# Fitting a helical minibinder to a DUF4348 protein from Cloacibacterium

The site on this DUF4348 domain-containing protein from Cloacibacterium mixes hydrophobic strand residues with loops rich in carboxylates and exposed backbone groups. A binder has to cover the former without burying the latter unpartnered, and here a 72-residue, three-helix minibinder was mutated against that surface. All structures and outcomes are computed, with each verdict resting on a predicted interface and none on an experiment.

Target sequence: MKIILPIFILIIFSNCQDQKIENNFNPQENQVLTVEEDFNAFFEKFKKDSVFQKQRVVFPLKVRIFNTDNLKTEENSLEEKNYEFLKIDENEVSIEKKISKDSVKIILKGKDNGIYIETQFLKDNGIWKLESYNDQST

Starting binder: MITRKELFVRNFLDFAKKNPDLTPEEVFDLYTEKRKKAKKLIGPSGFARKQAEKQDEKYRKPAIDALKKARQ

Each trial was built on and compared with the reference, the best design up to that point. Mutated positions belong to the binder, and their partners to the target.

## Trial 1: R4I+A38L+F47H

R4I+A38L+F47H was strongly disfavored by the calculation. In helix 1, R4 had lain against target F66 and hydrogen-bonded to the S137 backbone, whereas isoleucine, lacking a side-chain donor, settled against T68 and L71. L38 in helix 2 reached E92 and I115, and H47 in helix 3 still met I65. No single mutation could be blamed.

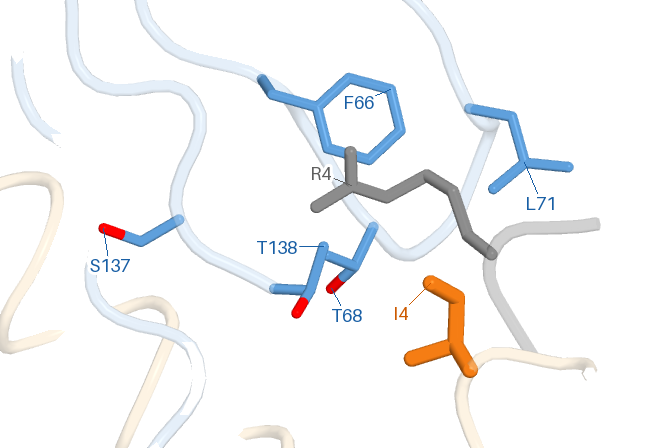
R4I near target F66, T68, L71 and S137, with the old side chain gray, the new one orange and target residues blue. Each close-up shows one of several predicted models, with close polar atoms joined by dashes; the description keeps to bonds found in a majority of the models.

## Trial 2: Q51A+K58Y

The calculation favored Q51A+K58Y, which became the reference. Both positions lie in helix 3. A51 retained target I65 but gave up the glutamine's contact with N67 and its hydrogen bonds to T68. Y58 extended the lysine's contact with T68 to L71, so added nonpolar burial may have outweighed the polar losses.

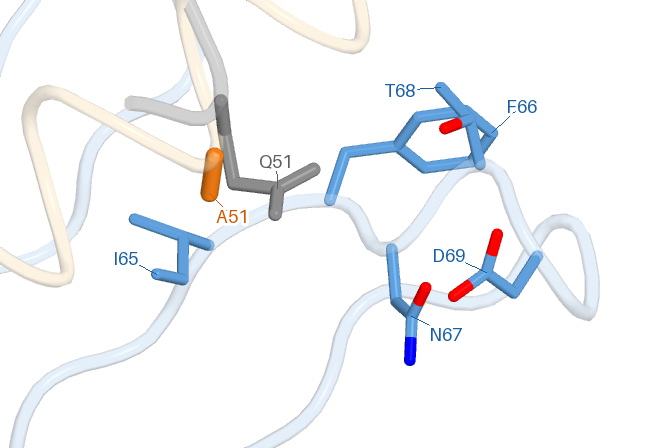
Q51A beside target I65, N67 and T68.

## Trial 3: K39M+L41Q+I42V

K39M+L41Q+I42V, all in helix 2, was favored and carried forward. M39 traded a salt bridge to target D135 and a hydrogen bond to S137 for contact with I117, while keeping I115. V42 touched L108 and I117 as well as V93, and its backbone bonded to Y133. Q41 formed main-chain hydrogen bonds with K87 and I88. Together they appeared to seat this segment more closely against the hydrophobic strands.

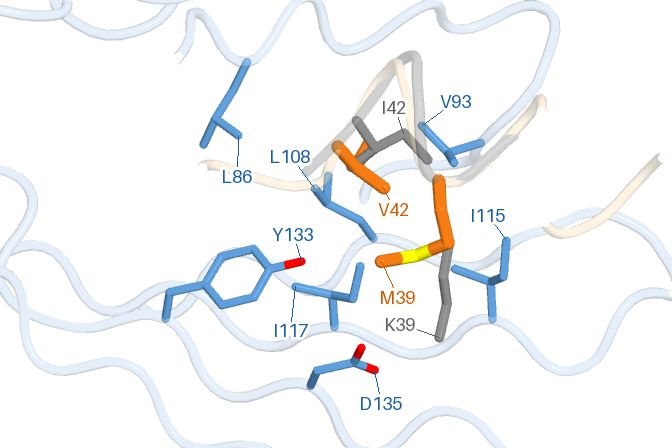
I42V and K39M among target V93, L108, I115, I117 and Y133.

## Trial 4: R49E

R49E was disfavored. The helix 3 arginine had formed a salt bridge with target E84, and glutamate found no lasting partner. The likely cost was replacing an attractive charge pair with like charges.

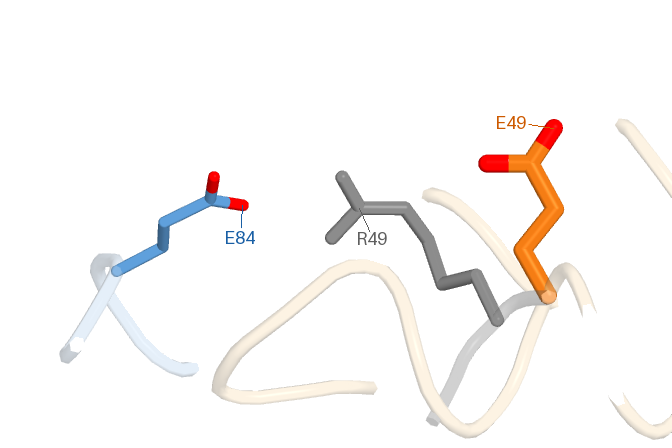
R49E and target E84.

## Trial 5: F47Y

The calculation strongly disfavored F47Y. Phenylalanine had rested against target I65 and N76, but tyrosine kept only I65, and binder V42 lost L108. The added hydroxyl found no hydrogen bond to the target and may have disturbed the fit.

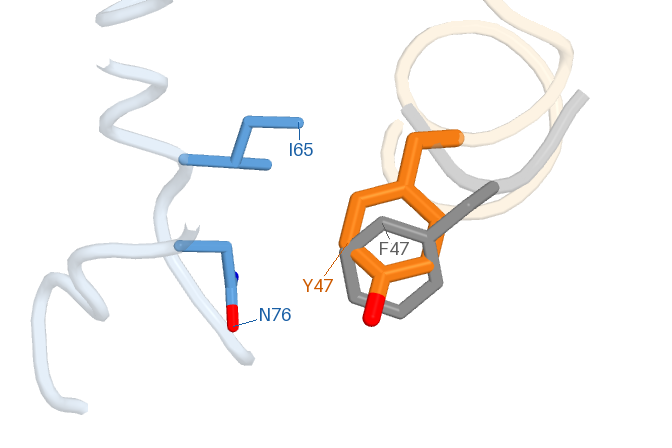
F47Y with target I65 and N76.

## Trial 6: K18S

K18S was disfavored by the calculation. From helix 1, lysine had paired with target D112, while the short, neutral serine made no persistent contact. Binder Y31 also lost its hydrogen bond to the N113 backbone, suggesting that the salt bridge helped hold this loop.

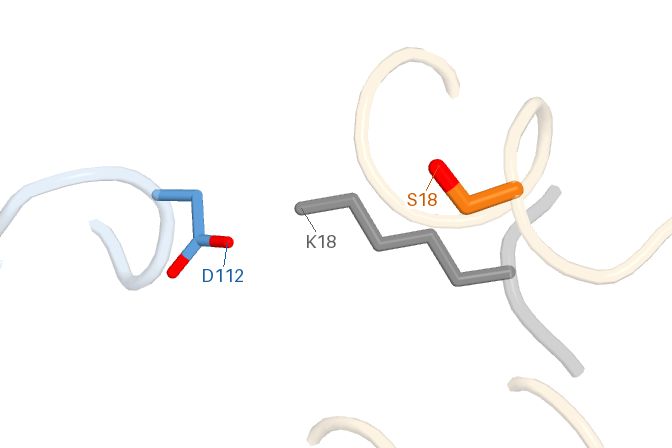
K18S and target D112.

## Trial 7: R4I+Y31F+R49E

R4I+Y31F+R49E was strongly disfavored, and the model could not place the binder reliably. In the reference, R4 had bonded to the target S137 backbone, Y31 of helix 2 to the N113 backbone, and R49 to E84. Stripping these polar groups together may have been too much, but the new contacts could not be read.

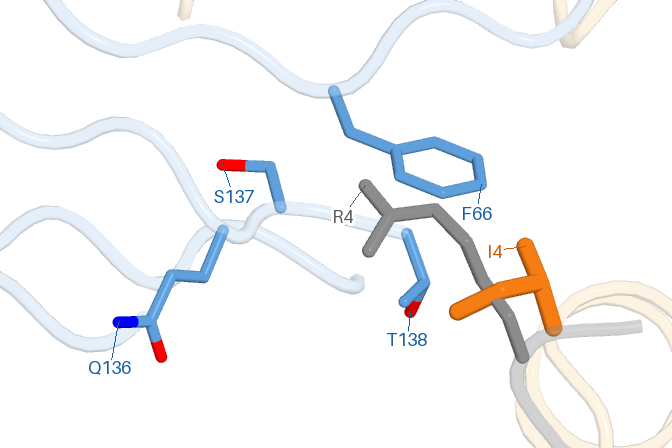
R4I with target F66, S137 and T138.

## Trial 8: R35Q+A48L

R35Q+A48L was also strongly disfavored. R35, in helix 2, had lain along target N113 and bonded to the backbones of N113 and T138. Glutamine kept T138 but shifted from N113 to G114. In helix 3, L48 filled space beside I65 and N76, while binder V42 lost L108 and P44 lost L78. Either the shorter donor or the added bulk could have been responsible.

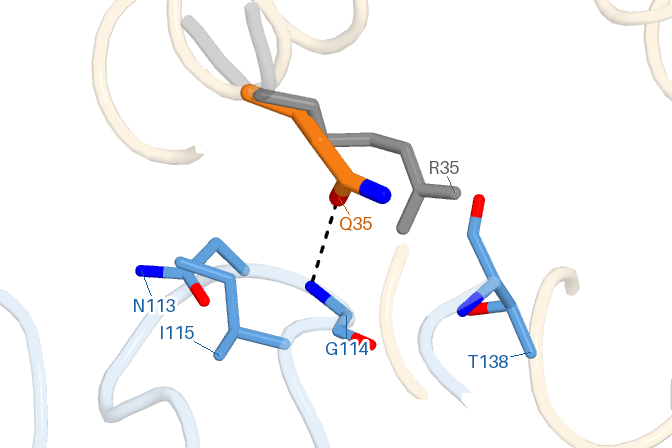
R35Q beside target N113, G114 and T138.

## Trial 9: R4H

On its own, R4H was strongly disfavored. Histidine preserved the contacts with target F66 and T138 and the bond to the S137 backbone, so the local contacts did not explain the result. Farther away, binder V42 lost L108 and Y133. Arginine's charge may matter, since T138 ends the target chain as modelled.

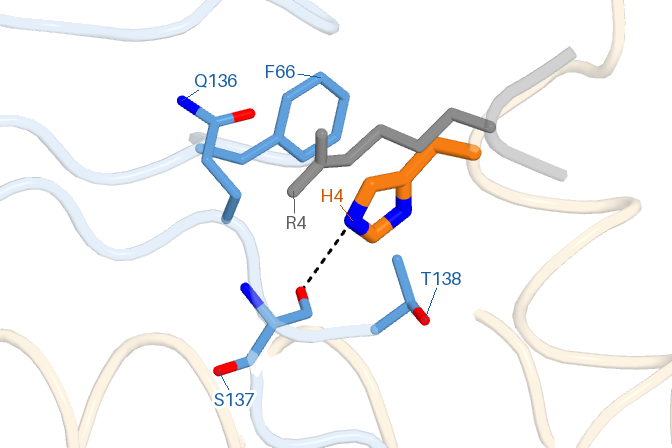
R4H with target F66, S137 and T138.

## Trial 10: L7K

The calculation favored L7K, making it the reference. This helix 1 position touched target T138 before and after, and no other contact changed. A favorable charge near the chain's terminal carboxylate is a possible reason, although no salt bridge appeared.

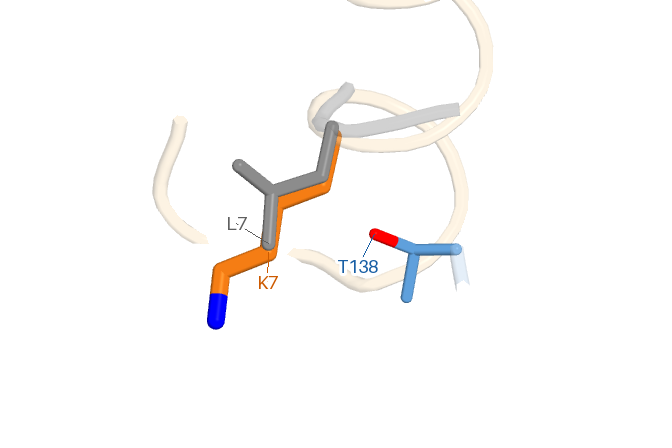
L7K next to target T138.

## Trial 11: Y31F+R49Q+Q55M

Y31F+R49Q+Q55M was disfavored. F31 stayed against target N113 without the hydrogen bond, and Q49 only grazed E84. In helix 3, M55 spread over F66, T68 and T138 but surrendered the glutamine's bond to the S137 backbone. The extra packing apparently did not repay the polar losses.

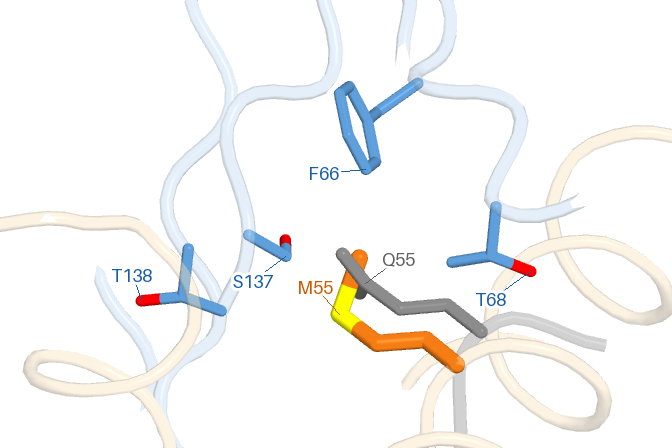
Q55M among target F66, T68, S137 and T138.

## Trial 12: R4H+F47L

R4H+F47L was strongly disfavored by the calculation. H4 again kept the arginine's partners, while L47 held target I65 but lost N76. Because R4H alone had fared badly, the result said little about leucine.

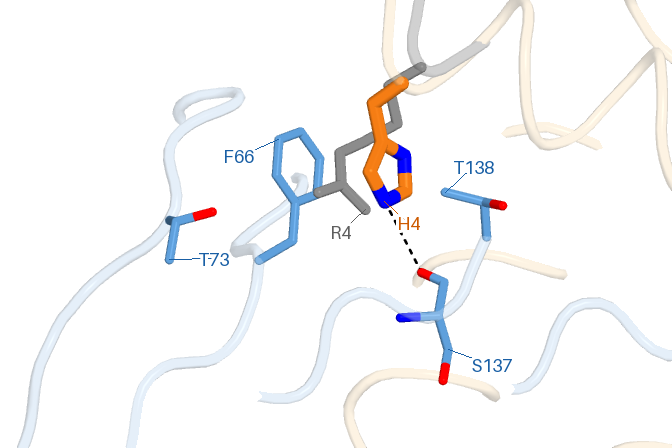
R4H near target F66, S137 and T138.

## Trial 13: Y31I+A51E

The calculation strongly disfavored Y31I+A51E. I31 scarcely reached target N113, which tyrosine had covered and hydrogen-bonded. E51 made firmer contact with I65 than alanine had and bonded to the T68 backbone. Losing the ring or placing a carboxylate against a hydrophobic residue could each have outweighed that gain.

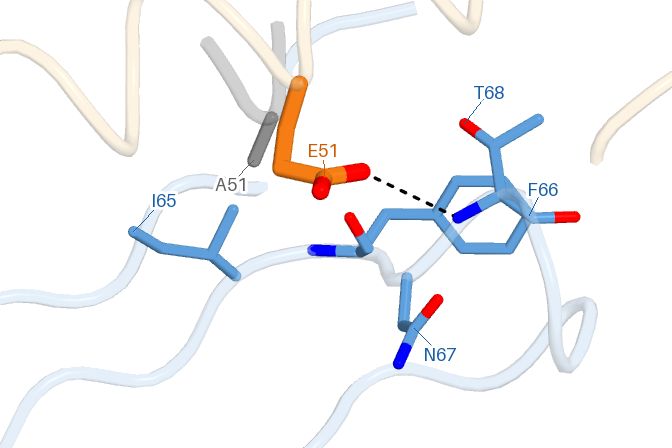
A51E beside target I65, F66 and T68.

## Trial 14: T32A+R49Q+Q55M

T32A+R49Q+Q55M was disfavored. Position 32, in helix 2, made no sustained target contact as either residue. Q49 lost the E84 salt bridge, and M55 again exchanged the S137 hydrogen bond for broader packing. The echo of trial 11 pointed to the shared R49Q+Q55M pair without separating its members.

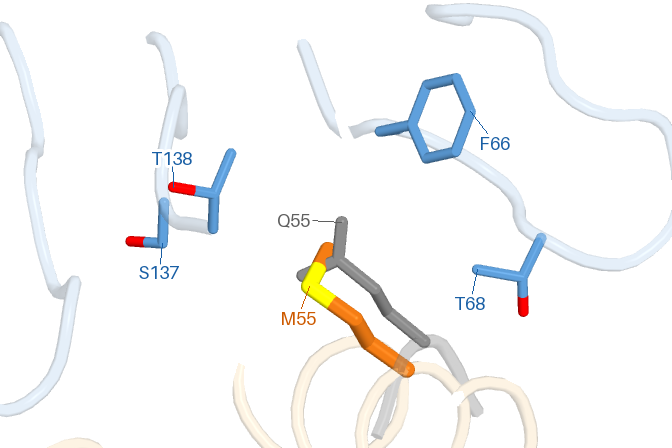
Q55M with target F66, T68, S137 and T138.

## Trial 15: R4L+F15H

R4L+F15H was disfavored by the calculation. Leucine retained target F66 and T138 but lost the S137 bond. In helix 1, H15 hydrogen-bonded to D112, which phenylalanine had only brushed, and binder K34 gained a salt bridge there. Those gains may have partly offset the loss of arginine.

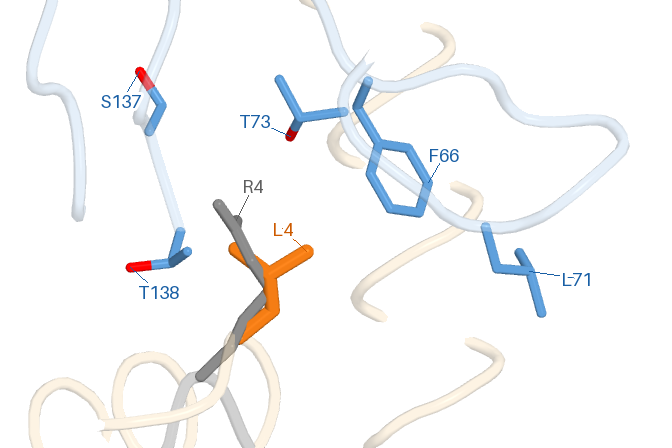
R4L near target F66, S137 and T138.

## Trial 16: Y31F+G46E

Y31F+G46E was favored and became the reference. F31 still lay against target N113, without the backbone hydrogen bond. Position 46, in helix 3, remained at the fringe of E84 as either residue. The contacts did not account for the gain, though replacing glycine may have stabilized the helix. The hydroxyl at position 31 was dispensable, at least in this combination.

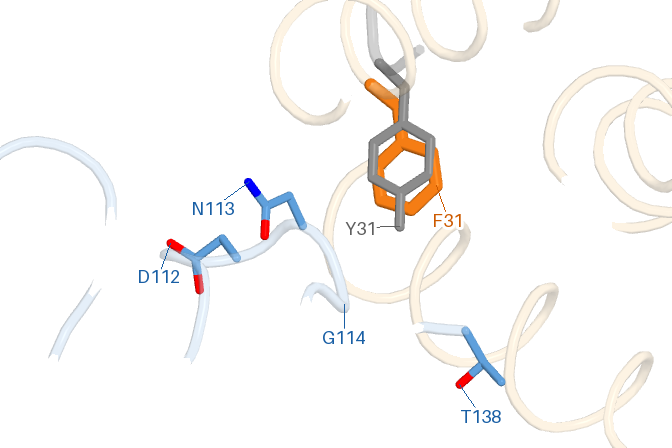
Y31F beside target D112, N113 and G114.

## Trial 17: F31V+A38H+R49K

F31V+A38H+R49K was strongly disfavored, leaving no trustworthy binding arrangement. Valine removed the ring that had covered target N113, histidine added bulk where alanine had skirted E92, N113 and I115, and lysine shortened the cationic partner of E84. Their separate effects remained unknown.

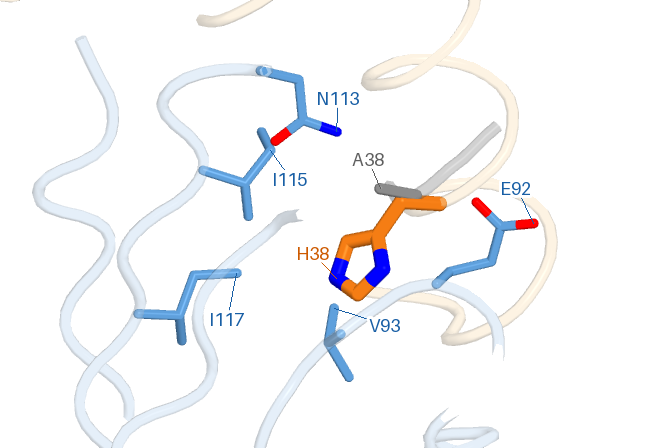
A38H, with the variant laid onto the earlier design's pose, near target E92, N113 and I115.

## The resulting design

The best design came from trial 16 and carried L7K+Y31F+K39M+L41Q+I42V+G46E+Q51A+K58Y. The calculation strongly favored it over the start and predicted its interface with confidence.

Final binder: MITRKEKFVRNFLDFAKKNPDLTPEEVFDLFTEKRKKAMKQVGPSEFARKAAEKQDEYYRKPAIDALKKARQ

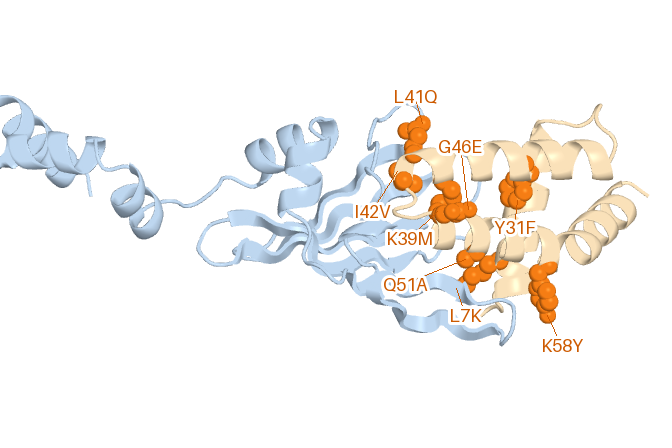
The final complex, with the target pale blue, the binder pale orange and side chains that differ from the start as orange spheres.

## What this target wants from a binder

The predictions favored a hydrophobic center flanked by positive charges. On the nonpolar side, binder M39 covered target I115, V42 met V93, L108 and I117, and the loop residue P44 lay among L78, Y83, L86 and Y133. F47 covered I65, and Y58 reached T68 and L71. Main-chain hydrogen bonds from Q41 to K87 and P44 to E84 accompanied this packing.

Single mutations gave the clearest support to arginine at 4 and lysine at 7 near target T138, lysine at 18 for D112, arginine at 49 for E84, and phenylalanine over tyrosine at 47. Combined mutations suggested, less firmly, keeping an aromatic ring at 31 against N113, arginine at 35 and glutamine at 55 to bond with target backbone, and alanine at 38, 48 and 51.

The changes to avoid, by these predictions, were removing or reversing the positive charges at 4, 18 and 49, and adding a hydroxyl at 47. Extra contacts alone were a poor guide, since several disfavored variants gained them.